# Reading a nanobody interface on a Knr4/Smi1-like domain

The target is a Knr4/Smi1-like domain-containing protein from Prevotellaceae, possibly just one domain of it. The site combines strands bearing aromatic side chains with loops rich in acidic residues.

Target sequence: MDFQVLSKAKADIHSIEQELSVSIPADYKAFLIEHNGICTENTIVRIEAIEEETLLNVLFGSDPQLNRALTLEYWNTEYKDDIPESALLIGDFQDGGFLLLIPAGNDKGVYYYDHAYTFESSDDDGNTYFLADTFDAFINSLK

The binder is a 113-residue nanobody, which starts as: EVQLVESGGGVVQPGGSLRLSCVASRISSDLRLMAWYRQTPGNQRDWLATIFESGDTLYADSVKGRFTVSRDNAKNTVYLQMNSLRPEDTALYYCRDNVYGYWGQGTLVTVSS

Predicted complex (target, then binder):
């Protein structure tokens, strides 16, 4: 997977967990510490339930100097009422969908979350599809 | 091969209620990530609600507050409770396994004024 790191600053995991009221799983935490957000152009993700492929765009970072649209804090605040309480939006796709992480419990996993991103749309296409059991399983499946 | 079978559709008056059921034919179908959709003639299927293995749920804005999805794992069944039904809720209703992409055959709901 070819990517560019969004921030050279070290992610403050404690601050993220406190602000967003989530517990980040160890594998995603290690990724955030090593790469505080990434962007990529040609990384294919397959969604088995709909037999489609899409392109990963951004894995969000956490840095006050980043454009807010590249940050964990912005998207998880904006979508707080639209996702499960324990879930975390961790990235997006070029088609406008989100990468959703549920860090623990029976629903632990990584999902594609297709929520229409318009304020005035009468169409609400919030579809959720399973991608992988863990963050590491998801990342290791990418080429 | 897994079959999903919807039932509970019918004709109701506006303001009425219906409960739809979705039964998986095979236990290997774990119901890990299930969803309800509906389709009106000449249109694509619209997503309504998703239910996770834990029972956590997501809803489309058009049905939030009126529809409730639930599950009974002992019966390998997912339910859609529809309240305050409107004529625009008239559609063919489907359940789907959003891990593997299996569809049910659908059950018809008609809300007639």

Numbering runs sequentially along each chain, not by an antibody scheme. Nothing here is measured: all structures and effects on binding are computed predictions. Each trial alters the parent, meaning the best design so far.

## R32K

Binder R32, in CDR1, rests against target F130 and forms a salt bridge with D133. What is the verdict on R32K?

Favorable: predicted binding is stronger, and the replacement is kept. Lysine retains the F130 contact but lacks the salt bridge in this model, so the contacts do not explain the gain.

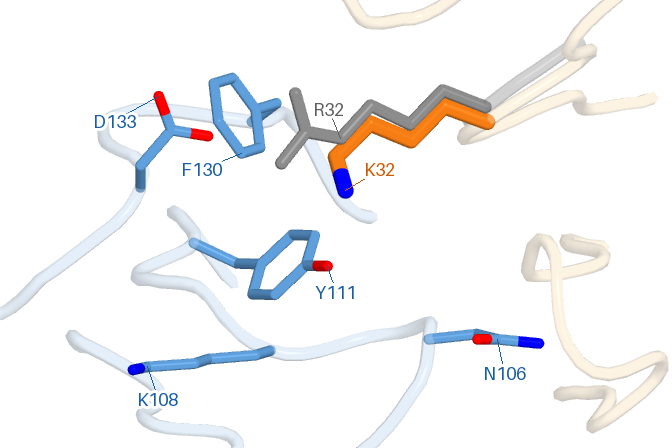
R32K near target F130 and D133, with the old side chain gray, the new one orange and target residues blue. Here and below, any dashes link polar atoms that lie close in one sampled model; only those that persist from model to model count as bonds in the text.

## K32L

The parent's K32 lies against target F130. Does binding improve with K32L?

No, predicted binding declines sharply, and K32 stays. The variant cannot be placed reliably on the target. Hydrophobic contact alone may be insufficient here without a long, positively charged side chain.

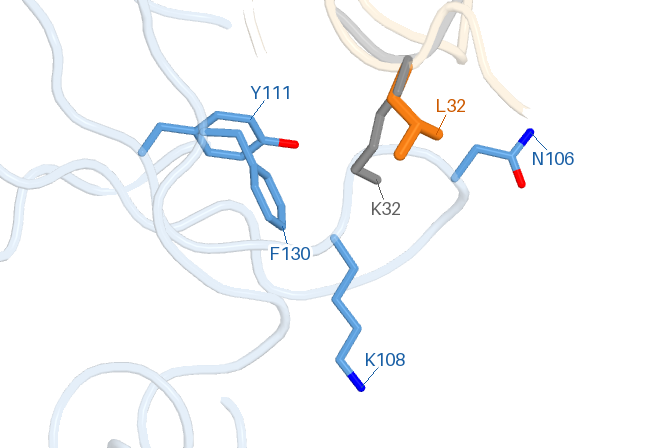
K32L with target N106, K108, Y111 and F130.

## G101R

Binder G101, in CDR3, only grazes target A49. Is the G101R variant a tighter or a looser binder?

Much looser, by prediction, so glycine remains. No dependable arrangement of the complex emerges. Arginine may be too bulky, or the loop may need glycine's backbone freedom.

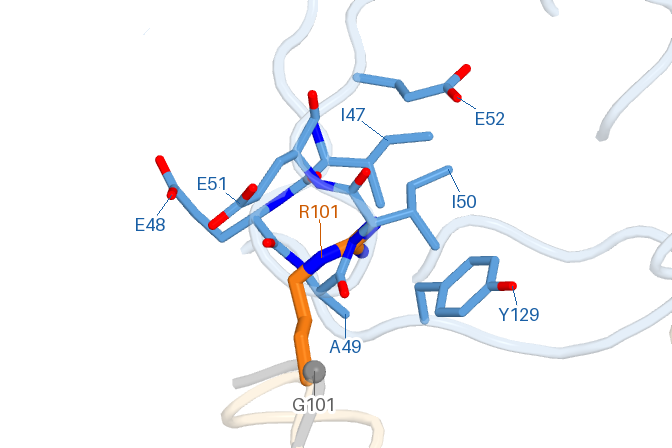
G101R laid onto the parent's pose, near target E48, A49 and E51.

## N98F

In CDR3, binder N98 hydrogen-bonds to target N127 and the T128 backbone, touches Y129, and pairs backbone to backbone with F130. Does N98F make a weaker binder?

Yes, far weaker in the model, and N98 is retained. The variant finds no convincing placement, plausibly because phenylalanine adds bulk and cannot make the amide's hydrogen bonds.

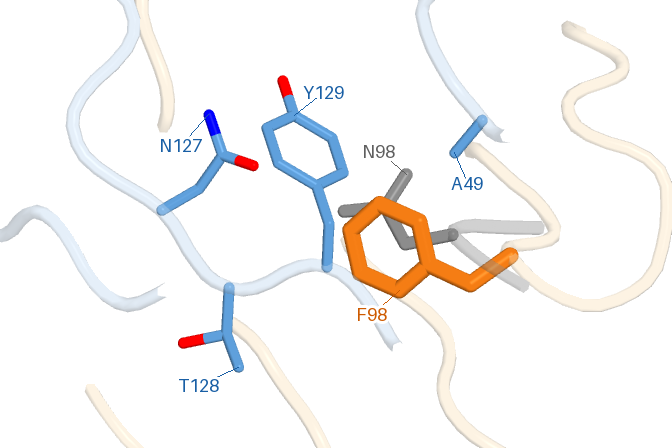
N98F overlaid on the parent's pose, beside target N127, T128 and Y129.

## F52W

Binder F52, in CDR2, sits among target P84, I102, D107 and Y111. Is F52W an improvement over the parent?

Yes, a large predicted improvement, and W52 carries forward. Tryptophan keeps those neighbors and also reaches target T128, suggesting that its larger ring system covers this partly hydrophobic patch more fully.

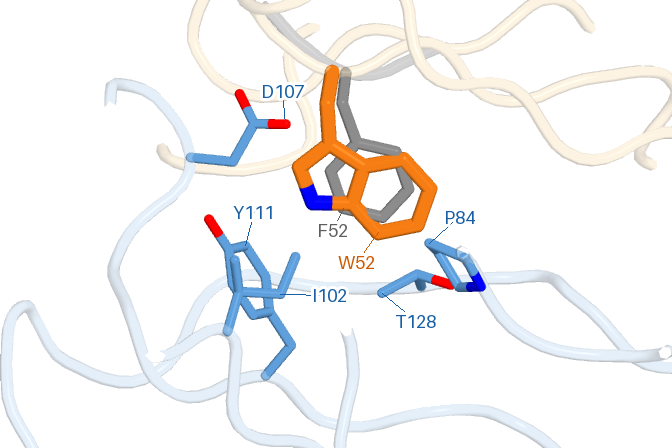
F52W among target P84, I102, D107, Y111 and T128.

## W52H

Binder W52 now spans target P84, I102, D107, Y111 and T128. Does the nanobody bind better with W52H?

No, it is predicted to bind far worse, so W52 stays. Its position on the target becomes uncertain. Histidine is probably too small and polar for this patch.

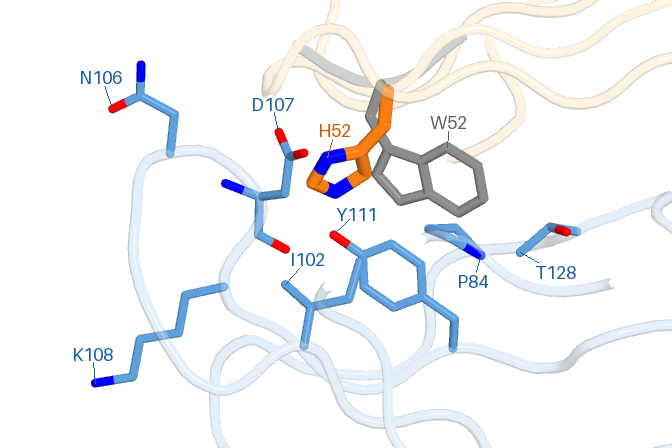
W52H superimposed on the parent's pose, near target P84, I102 and Y111.

## D56L and G101L

Binder D56, in CDR2, lies near target D107, another negative charge, while binder G101 brushes target A49. What is the verdict on D56L with G101L?

Unfavorable: computed binding is much weaker, and neither is kept. L56 meets target P84 and L101 meets A49 and E51, but binder W47 loses target D125. The added bulk may shift the interface, though the effects of the two replacements cannot be separated.

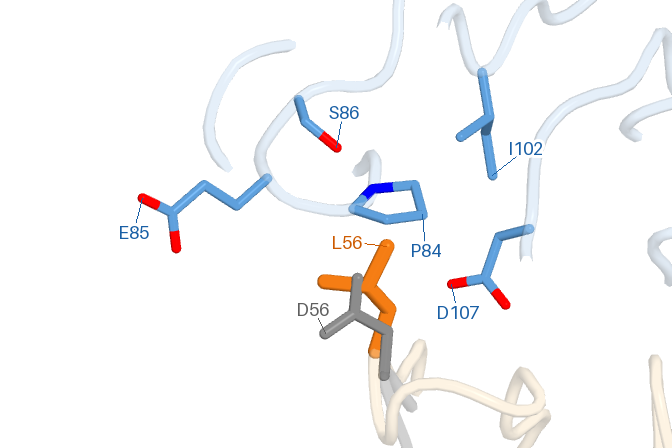
D56L near target P84 and D107.

## D56F

Binder D56 still sits close to the like charge of target D107. Compared with the parent, does D56F improve binding?

No, predicted binding declines, and D56 remains. The new ring touches target I83 and P84, but binder W52 loses P84 and binder L58 loses both. Phenylalanine seems to compete for a surface its neighbors already use.

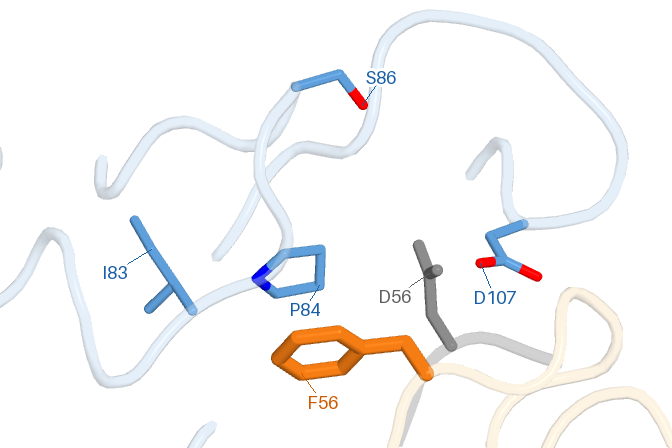
D56F with target I83, P84, S86 and D107.

## T50L

Binder T50, in CDR2, makes only glancing contact with target G126 and T128. Does T50L bind more tightly or more loosely?

Far more loosely, the model predicts, so T50 stays. Leucine presses against T128, while binder L33 loses target F130. A larger side chain here may wedge the surfaces apart.

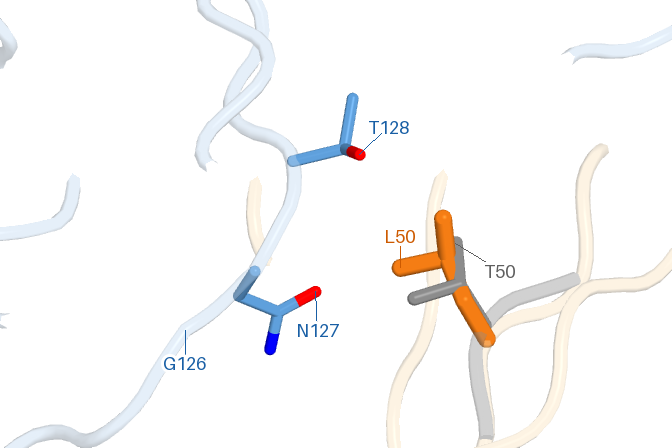
T50L beside target G126, N127 and T128.

## E53K and T57A

In CDR2, binder E53 touches target N106 and hydrogen-bonds through its backbone to D107, while binder T57 has no lasting target contact. Do E53K and T57A together weaken the binder?

No, they strengthen predicted binding, and both enter the parent. K53 keeps the same contacts, and A57 gains none. Binder K32 gains contact with target D107, while binder L33 loses F130. Reversing a negative charge near acidic D107 may help, but neither replacement is tested alone.

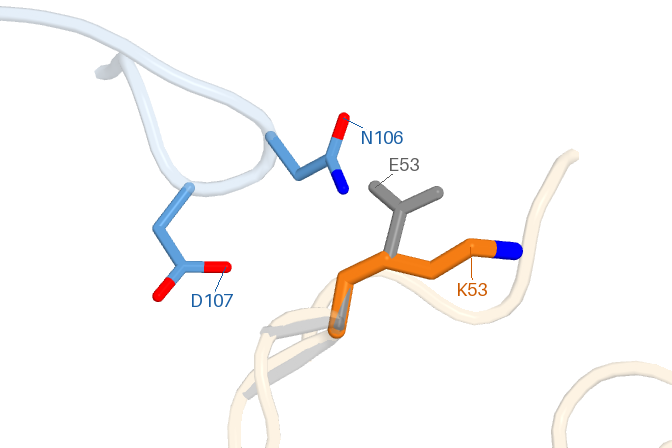
E53K next to target N106 and D107.

## Y59V

Binder Y59, in CDR2, does not consistently touch the target. Is Y59V an improvement?

Yes, predicted binding improves, and V59 is kept. Valine makes no steady contact either, but in the binder's framework Y37 now meets target E120 and S62 hydrogen-bonds to target D124. Binder K32 loses a hydrogen bond to the target's N106 backbone. The benefit appears indirect, perhaps from a change in how the framework settles.

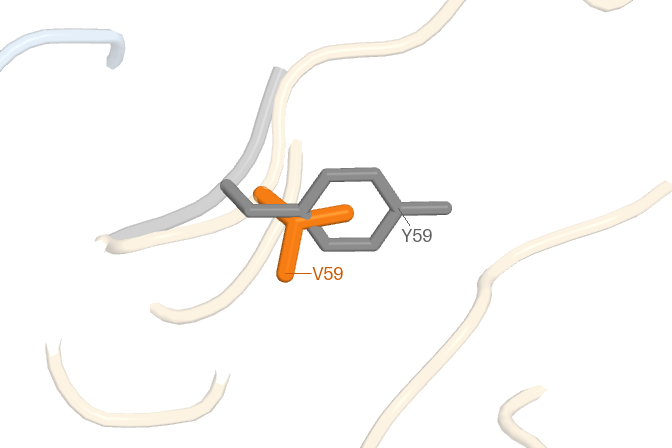
Y59V, with no target residue close enough to draw.

## W52F

In this parent, binder W52 still covers target P84, I102, D107, Y111 and T128. Is binding better with the reversal, W52F?

No, it is computed to be worse, and tryptophan stays. Phenylalanine misses T128. Nearby, binder L58 gains target Y113 and binder K32 trades D107 for the N106 backbone, while binder Y37 and A60 lose target E120 and D124, respectively. The larger ring again seems the better fit.

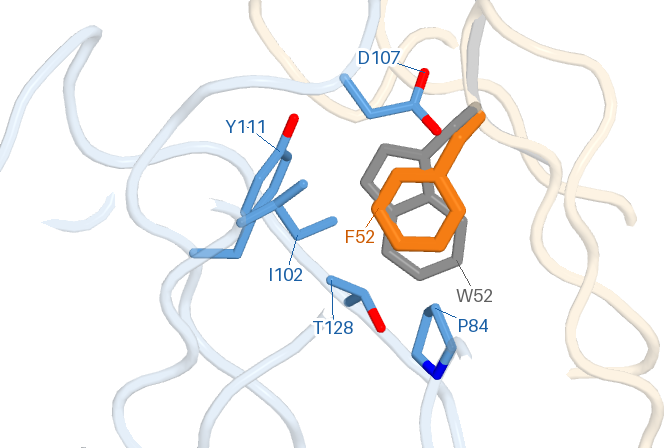
W52F among target P84, I102, D107, Y111 and T128.

## K32W

Binder K32 now touches target D107 and F130, hydrogen-bonds to the K108 backbone and forms a salt bridge with D133. What is the verdict on K32W?

Unfavorable: predicted binding is far weaker, so K32 remains. Tryptophan still touches D107 and F130 but makes neither polar interaction, a likely cause of the drop. Binder K53 also loses target N106, and binder D61 loses its backbone hydrogen bond to target D124.

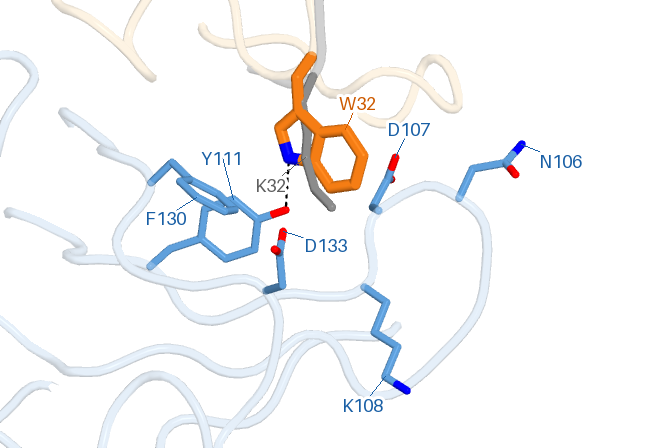
K32W near target D107, K108, F130 and D133.

## K32H

The same binder lysine engages target D107, K108, F130 and D133. Does K32H improve on the parent's binding?

No, modelled binding declines steeply, and the parent is unchanged. Histidine holds no stable target contact, and binder Y37 loses target E120. Shorter and mostly uncharged, histidine probably cannot supply lysine's reach or charge.

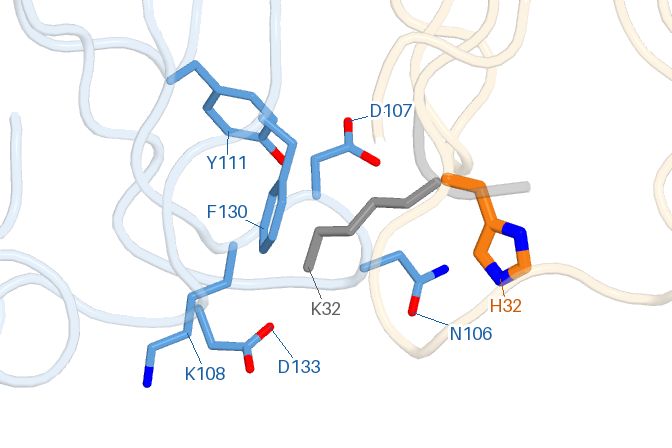
K32H near target D107, K108, F130 and D133.

## K53N and D56F

Binder K53 contacts target N106 and bonds through its backbone to D107, which also lies near binder D56. Is the variant with K53N and D56F tighter or looser?

Much looser in the prediction, and both are dropped. N53 keeps its contacts and adds a hydrogen bond to N106, whose backbone also bonds to binder K32. F56 meets target I83 and P84, while binder W52 loses P84, L58 loses I83 and Y37 loses E120. Crowding by F56 probably recurs, and losing the positive charge may add to the cost.

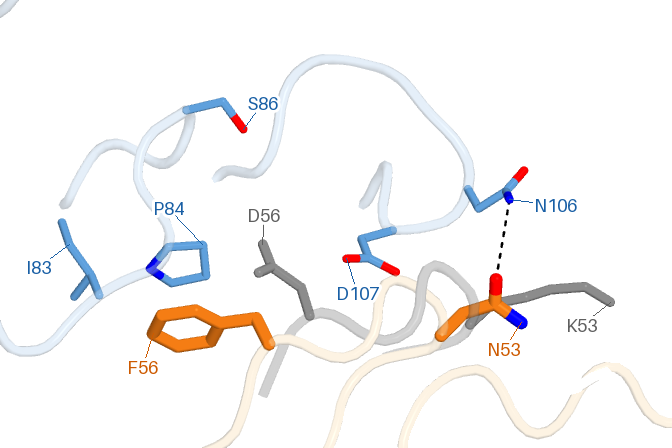
K53N and D56F with target I83, P84, N106 and D107.

## N98M

Binder N98 lies against target Y129 and hydrogen-bonds to the backbones of T128 and F130. Does N98M make a weaker binder?

Yes, weaker by prediction, so N98 stays. Methionine preserves the Y129 and F130 interactions but not the T128 bond. Binder W52 gains a hydrogen bond to target Y111, while binder Y37 loses its packing against N127 and binder T50 its bond to G126. As with phenylalanine, the missing amide likely matters.

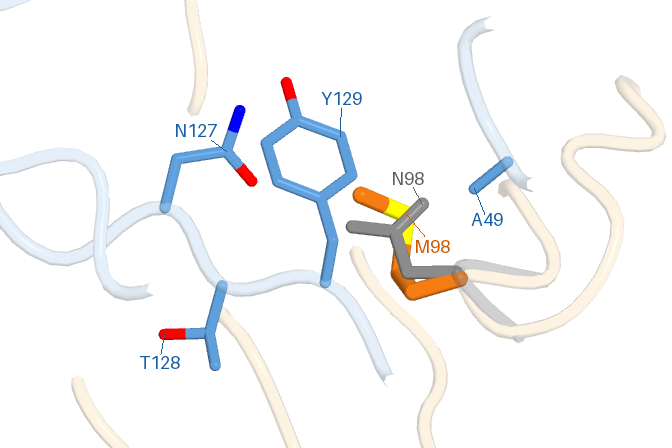
N98M beside target N127, T128 and Y129.

## G101E

Binder G101 lightly touches target A49. Is G101E an improvement over the parent?

No, it is a large step backward in predicted binding, and glycine is retained. Glutamate reaches target A49 and E51, bringing negative charges together, and binder R96 loses its salt bridge with target E120. Repulsion may contribute, but arginine also fares badly, pointing to limited room or a need for flexibility.

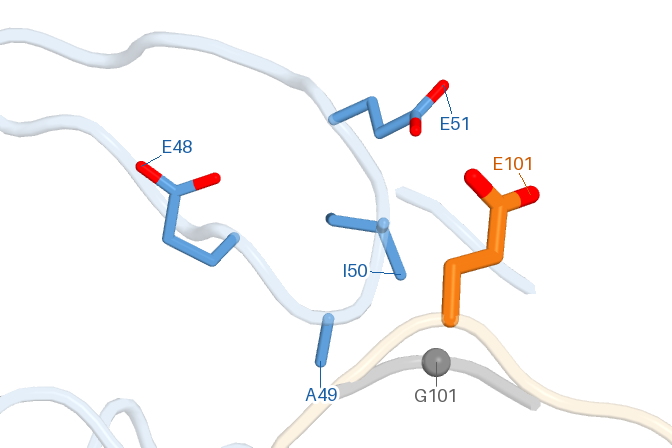
G101E near target E48, A49, I50 and E51.

## The resulting design and what the target favors

The best design carries R32K, F52W, E53K, T57A and Y59V. It is predicted to bind far better than the start, with a confidently modelled interface.

Final sequence: EVQLVESGGGVVQPGGSLRLSCVASRISSDLKLMAWYRQTPGNQRDWLATIWKSGDALVADSVKGRFTVSRDNAKNTVYLQMNSLRPEDTALYYCRDNVYGYWGQGTLVTVSS

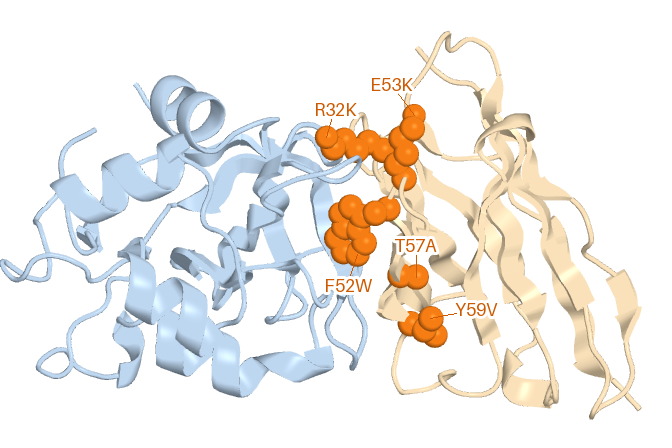
The whole final complex, with the target pale blue, the binder pale orange and side chains that differ from the start as orange spheres.

The predictions favor a large aromatic at binder position 52, with tryptophan covering the patch around target I102 and Y111. They favor lysine at 32, reaching past target F130 to D133, and asparagine at 98, bonding to the target's T128 backbone. Binder L33, W47, L58 and R96 supply further contacts, though none is varied. K53 with A57 is favored as a pair, and valine at 59 seems to help indirectly.

The predictions disfavor smaller rings at 52, uncharged side chains at 32, hydrophobic ones at 98, and added bulk at 50, 56 or 101. Even D56, beside a like charge, is preferred to phenylalanine. On this target, a new contact has to be weighed against the ones its neighbors give up.